# Redesigning a nanobody against a universal stress protein

The target is a universal stress protein from a Planctomycetales bacterium.

Target sequence: MIRKIDFNTLLVPIDFSENSKAAFAQAIGLVSGDNPVVILLHVIDSALPEFAETHDLGTREQIAQRMRERAGRLLTEYTEACPEGIEVDPIICEGRPFMEILQKADDFAVDAIVMSKVGRRGKVEELLFGSTAEKVLRGSTKPVLVLPSCD

Starting nanobody, numbered sequentially along the chain: QVKLEESGGGSVQAGGSLRLSCAASGHVSDDYIMGWFRQVPGKEREGVARIWSKSGRPWYADSVRDRFTISQDNAKNTVYLQMNSLKLEDTAIYYCTLYYVYVDPDVNPGDVWGQGTQVTVSS

Computed backbone of the complex, before any changes:
């Protein structure tokens, strides 16, 4: 049986870049139906606290805690900017970004993952996906909406 | 640290009903998503149902829609899964899960999983 896909629950991976901010704005414009939800997923790449620890910048846990604090503050800015009538659910986790994105998309049974292209303007930058986006596209069992960056 | 306590599993004949409960205790915020996954040995885990504490919005897998109902008691940080019209294919280990929607910076983020409870449906 073929189903019509409604964009009632959308997952937006957020790395706080301009591209991820644009993806969030586009997801807000796409989500529909009864009680629409946008899930904002920030994944703390577990490799970063490990790298910083090996360079004497603090313990792995201290560094991860500071990253969680920063992520929480930034995610609050996104949720406070959301239009009324759309629920925005911020989630922070730690691991390999593409793995966590795929797992959370399945766990929450999202209707789609919304991402923007990596890069800025020009054809070369439009042809380049970030490592995470490429892996998400290859591994996803959910629709993936890869939207152009807005100016 | 958050702890999940599951109850209500067991054996039942096809067509019967069971009610699972999962209570969250410890460092629990008011804003979380709780629900169940199930796993048949040798197969991948399957999401069954979940509910967002803030909105009360439920979600169900297609395989259980119209047969299972998830509900919550926010005062007790507890969710319930009413499983009606049980089928042989519902036999699995059911794991309660919790995801924080907002995470305290002093807490390592991640999924919290219960120990699992066996549900067995016989003909």

Every structure and effect here is computed rather than measured, with outcomes drawn from comparing predicted complexes.

## The CDR3 loop

Trial 1. What happens when the binder's CDR3 changes from V to N at position 107?

Result: Predicted binding is essentially unchanged. Nonpolar valine and polar asparagine both only graze the target's R68. The starting design remains the incumbent, the best design so far and the base for the next trial.

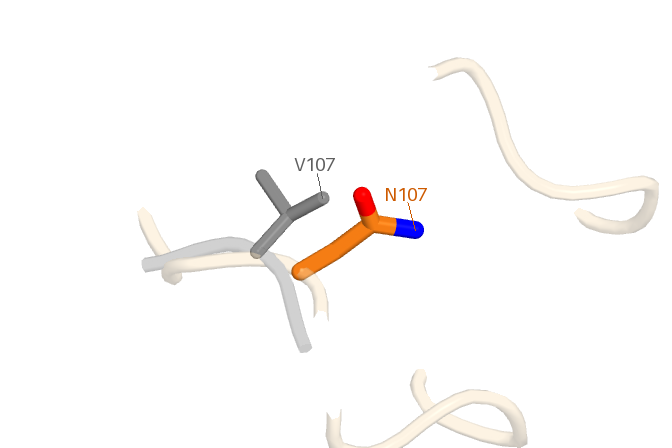
V to N at position 107, with the old side chain gray and the new one orange; target residues, blue in close-ups, are too distant to appear here. Dashes in these pictures mark polar contacts in a single prediction; only those that persist from model to model count as bonds in the text.

Trial 2. What about three CDR3 changes together: P to E at position 105, V to Y at 107 and P to N at 109?

Result: The variant ranks about level with the incumbent and is not kept. The binder's P105 rests against target E69, whereas E105 puts a negative charge near that acid. Y107 skims target Q65 and R68, and N109 replaces packing against R68 with a hydrogen bond. The pose shifts, bringing binder Y102 against target G72 and P90. Repulsion may offset the new contacts.

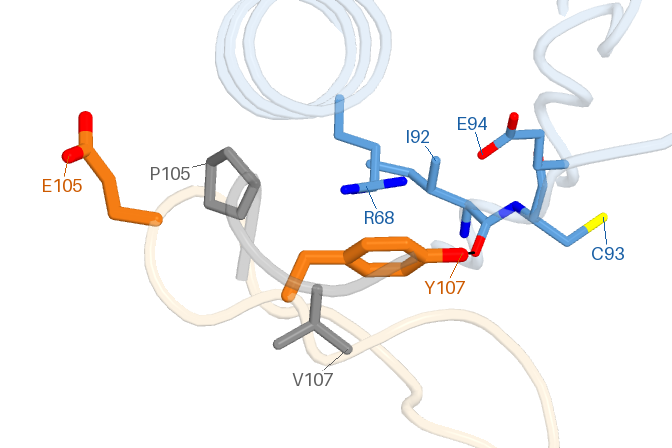
P to E at position 105 and V to Y at 107, with the old binder laid onto the new pose and target R68, I92, C93 and E94 drawn.

Trial 3. How does the design respond to Y to E at position 99, early in CDR3?

Result: Predicted binding is reduced, so Y99 stays. The tyrosine lies against target K104, D107 and F108 and hydrogen-bonds to D107. With glutamate, the binder cannot be placed reliably. Losing the broad ring and bringing an acid toward D107 are both plausible causes.

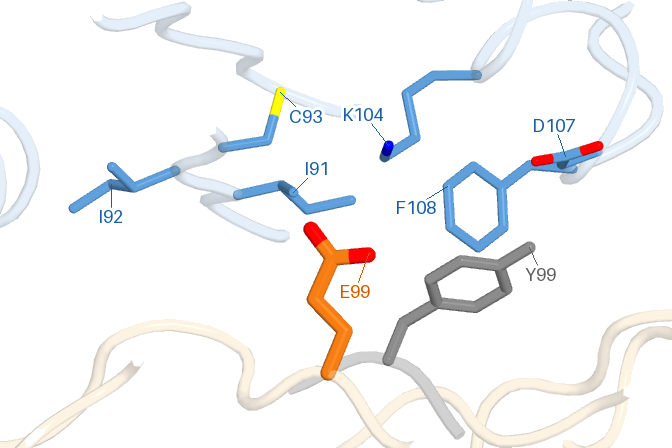
Y to E at position 99, with target residues including K104, D107 and F108.

Trial 4. What does P to G at position 105, in the middle of CDR3, do?

Result: This is a predicted gain, and the variant becomes the incumbent. Glycine gives up proline's contact with target E69 and finds no consistent partner. The pose shifts, however, and binder Y102 settles against target G72 and P90, forming a backbone-to-backbone hydrogen bond with P90. Since these contacts also appear in trial 2, removing the rigid proline may let the loop settle, and glycine does so without adding a charge.

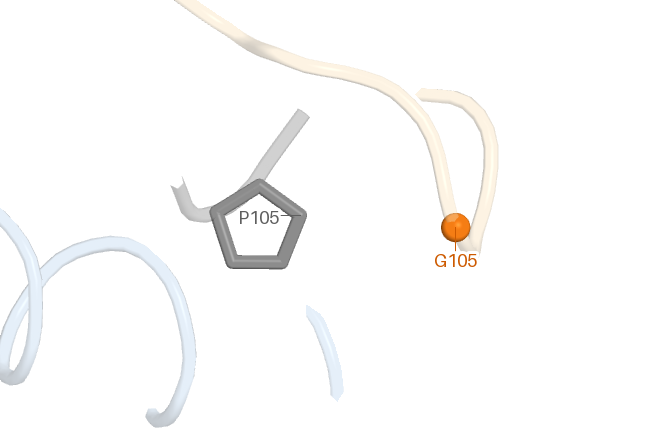
P to G at position 105, with the old binder laid onto the new pose and no target residue near enough to draw.

Trial 5. What follows from Y to I at position 100 in CDR3?

Result: The predicted effect is negative, and the change is dropped. Tyrosine only brushes target P90 and I91, and isoleucine only brushes I92. Nearby, binder Y102 loses its packing against I92, so the branched side chain may act indirectly, by altering the loop's shape.

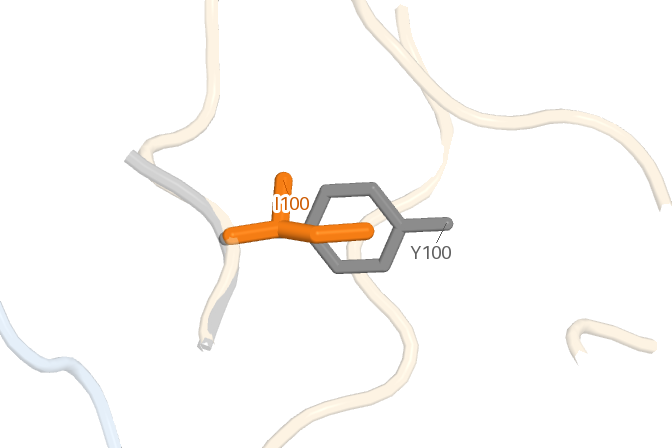
Y to I at position 100, with the old binder laid onto the new pose and no target residue in range.

## CDR2 and the target's strands

Trial 6. How does R to G at position 57, in CDR2, fare?

Result: The variant is expected to be a weaker binder, so R57 stays. Arginine hydrogen-bonds to target N8 and leans on V37, while glycine hardly reaches E87. In the shifted pose, binder I33, W52 and W59 find new contacts but lose those with target F108, D89 and A109, respectively. The long side chain probably helps hold this face in position.

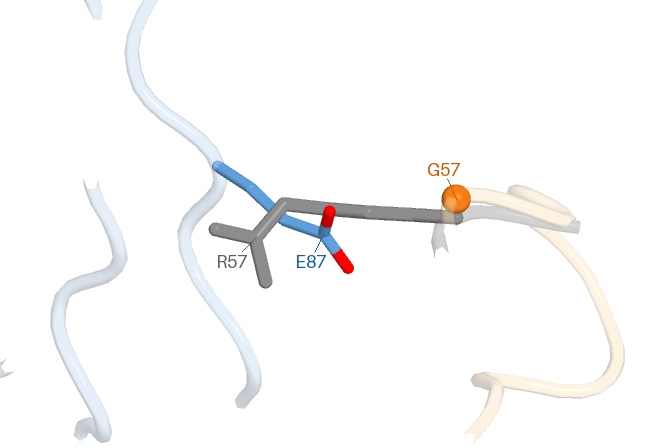
R to G at position 57 near target E87, with the old binder laid onto the new pose.

## CDR3 and CDR2 along the target's E87 to E94 stretch

Trial 7. What is the effect of Y to R at position 100 in CDR3?

Result: Predicted binding is improved, and R100 joins G105 in the incumbent. Like tyrosine, arginine makes only glancing contact with target P90 and I91. Elsewhere, binder V107 gains a backbone hydrogen bond to target R68 and packing against E69. Binder D111 loses both its salt bridge to target K104 and its unfavorable closeness to target E100. The benefit seems indirect, and the contacts do not settle its cause.

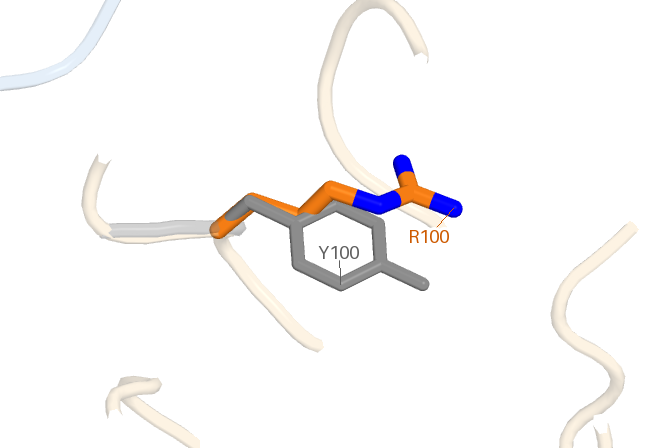
Y to R at position 100, with no target residue close enough to show.

Trial 8. What comes of combining W to R at position 52 in CDR2 with V to N at 107 and G to N at 110 in CDR3?

Result: The combination ranks worse and is set aside. Tryptophan touches target V37 and hydrogen-bonds to D89; in a shifted pose, arginine forms salt bridges with E87 and D89 and bonds to the V88 backbone. That looks like a good charge match, but N107 loses valine's hold on target Q65, R68 and E69, and N110 scarcely meets E94. The loss at 107 may outweigh the salt bridges, though this trial cannot separate the changes.

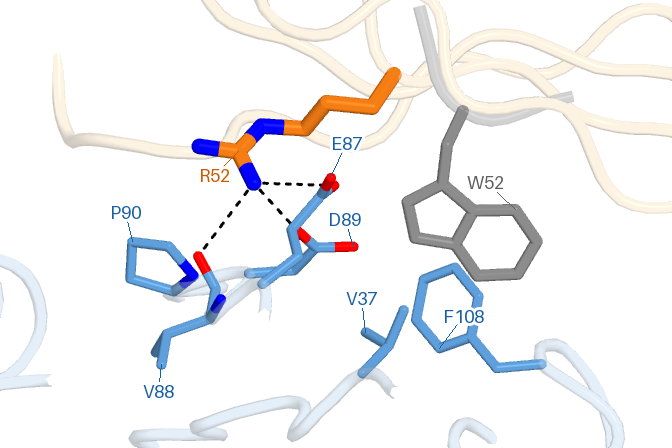
W to R at position 52, with target residues including V37, E87, V88 and D89.

Trial 9. What does G to N at position 110 do alone?

Result: It brings a predicted loss, and the incumbent stands. Glycine only grazes target I92, whereas asparagine hydrogen-bonds to the backbone of target E94, and binder D111 regains its salt bridge with K104. These added contacts do not explain the outcome.

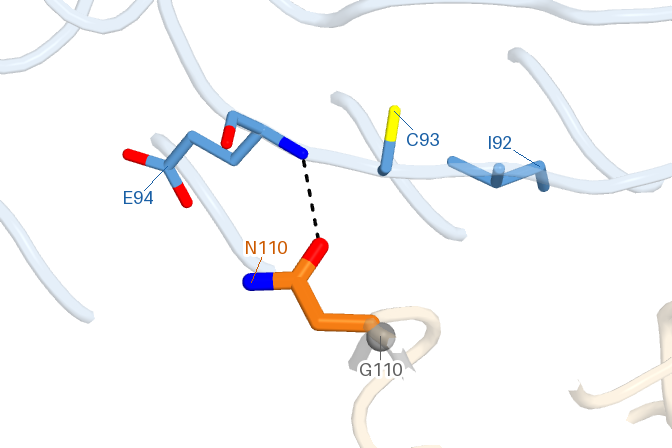
G to N at position 110, beside target I92, C93 and E94.

Trial 10. And V to I at position 101 in CDR3?

Result: The predicted effect is about neutral, so the change is not adopted. Both branched, nonpolar side chains sit against target D89 and P90, which suggests the site has room for an extra carbon but gains little from it.

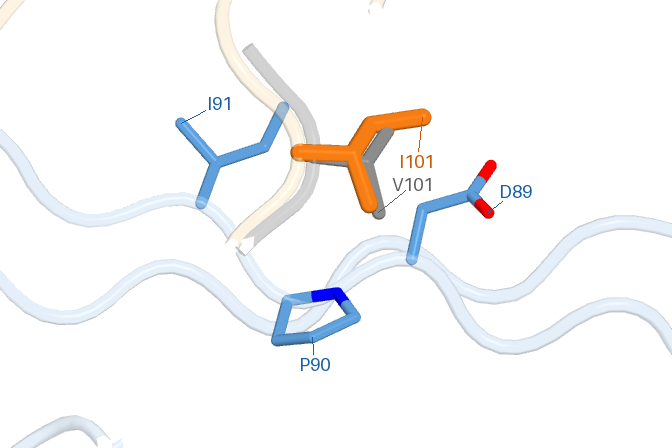
V to I at position 101, beside target D89, P90 and I91.

Trial 11. How does CDR3 take Y to V at position 102, V to N at 107 and G to N at 110?

Result: The predicted loss is large, and none of the changes is kept. V102 preserves the backbone bond to target P90 and packing against P90 and I92, but lacks tyrosine's reach to G72. N107 retains target Q65 while losing R68 and E69, and N110 again bonds to the E94 backbone. Thinner contact with the target's helix may contribute, but no single change can be blamed.

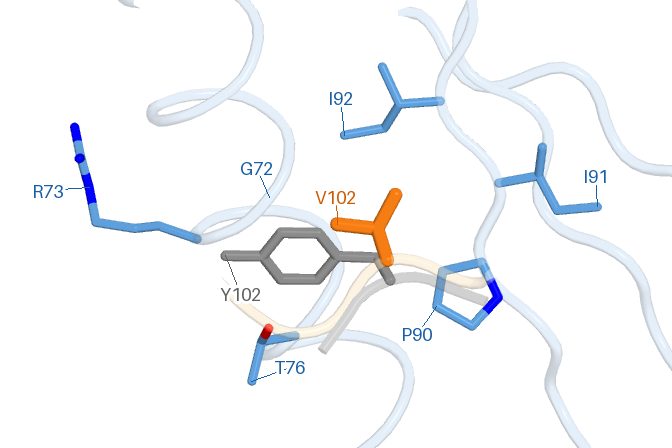
Y to V at position 102, with target residues including G72, P90 and I92.

Trial 12. What happens with W to R at position 52, V to I at 101 and G to N at 110?

Result: This variant is expected to be a stronger binder and becomes the incumbent with all three changes. R52 replaces tryptophan's contacts with salt bridges to target E87 and D89 and a hydrogen bond to the V88 backbone. I101 keeps valine's partners, while N110 meets target C93 and bonds to the E94 backbone. As the pose shifts, binder R57 also pairs with E87, and the binder's acidic D31 is no longer close to the two target acids.

Charge matching is a plausible reason, but R52 is never tested alone, so credit belongs to the combination. This design differs from that of trial 8 only in having I101 and V107. Because I101 alone is about neutral, keeping V107 probably matters.

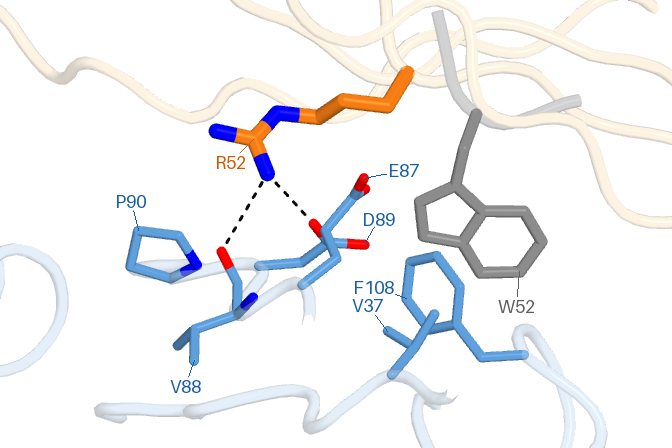
W to R at position 52, shown with target V37, E87, V88, D89, P90 and F108.

## Contacts with the target's helices

Trial 13. What about R to Q at position 50 and R to Y at 52 in CDR2, plus D to E at 111 in CDR3?

Result: Predicted binding is sharply reduced, and the incumbent stays. Beforehand, binder R50 lies against target F108 and bonds to its backbone, R52 pairs with target E87 and D89, and D111 pairs with target K104. Afterward, no dependable pose emerges. Removing two positive charges from a face that meets several acids is a likely contributor.

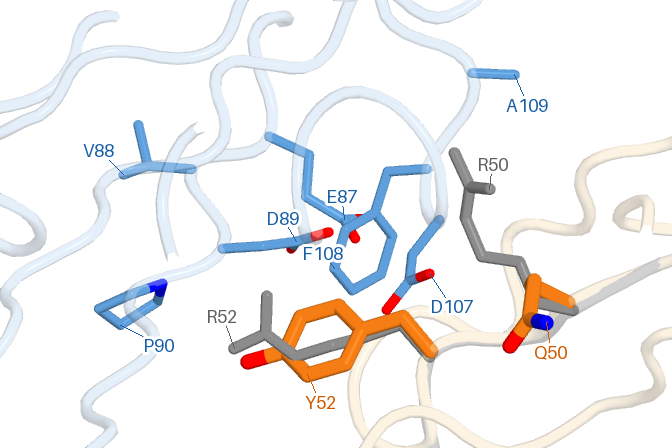
R to Y at position 52 and R to Q at 50, with the variant laid onto the earlier pose near target residues including E87, D89 and F108.

Trial 14. What does D to E at position 111 do by itself?

Result: It ranks worse, so D111 remains. Glutamate keeps the salt bridge to target K104 and avoids aspartate's closeness to the like-charged D107. Yet binder Y99 loses its hydrogen bond and packing with D107, and binder I33 loses target F108. The longer side chain may disturb this patch more than a new contact between binder N110 and target I92 can repay.

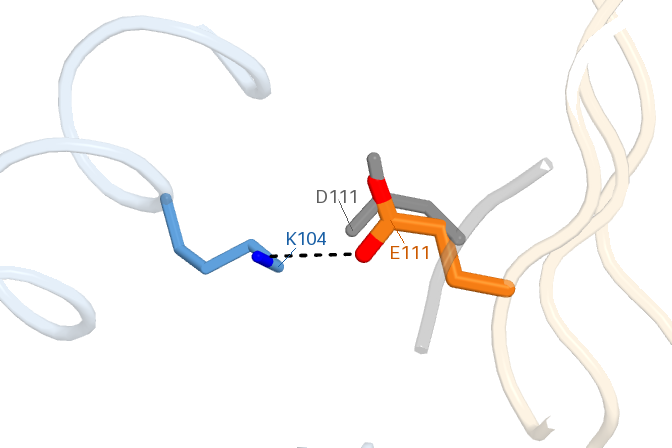
D to E at position 111, beside target K104.

Trial 15. How does V to N at position 107 fare on the current incumbent?

Result: The predicted effect is strongly negative, and valine stays. Valine only skims target R68, and asparagine only skims E61, Q65 and R68, but the backbone of binder G105 loses its hydrogen bond to R68. The same change is neutral in trial 1, so its cost probably depends on how the surrounding loop sits.

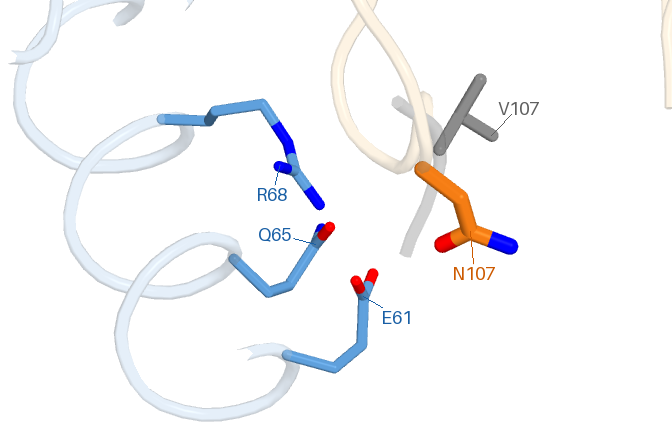
V to N at position 107, with target E61, Q65 and R68.

## The whole interface

The best design overall comes from trial 12 and ranks far better than the start, with a confidently predicted interface. It carries W to R at position 52, Y to R at 100, V to I at 101, P to G at 105 and G to N at 110.

Final sequence: QVKLEESGGGSVQAGGSLRLSCAASGHVSDDYIMGWFRQVPGKEREGVARIRSKSGRPWYADSVRDRFTISQDNAKNTVYLQMNSLKLEDTAIYYCTLYRIYVDGDVNPNDVWGQGTQVTVSS

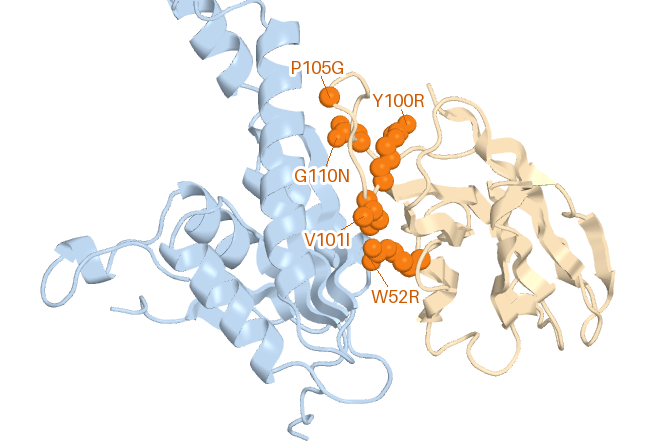
The final complex, with the target pale blue, the binder pale orange and the side chains that differ from the start as orange spheres.

The predictions favor a binder that meets the target's acidic E87 and D89 with positive charge, here R52 and R57. Against target K104, D107 and F108, they favor an aromatic hydrogen-bond donor at binder position 99, supported by I33, F37, R50 and the short acid D111.

In CDR3, they favor flexible glycine at 105, valine at 107 near target R68, and a branched nonpolar residue at 101 against target D89 and P90. Binder P109 spans target R68 and I92 to E94. Arginine is preferred at 100 despite little direct contact, while N110 is favored only in the company of R52 and I101.

The predictions argue against glutamate at binder position 99 or 111, isoleucine at 100, stripping arginines from CDR2, and asparagine at 107 once the loop around it has changed.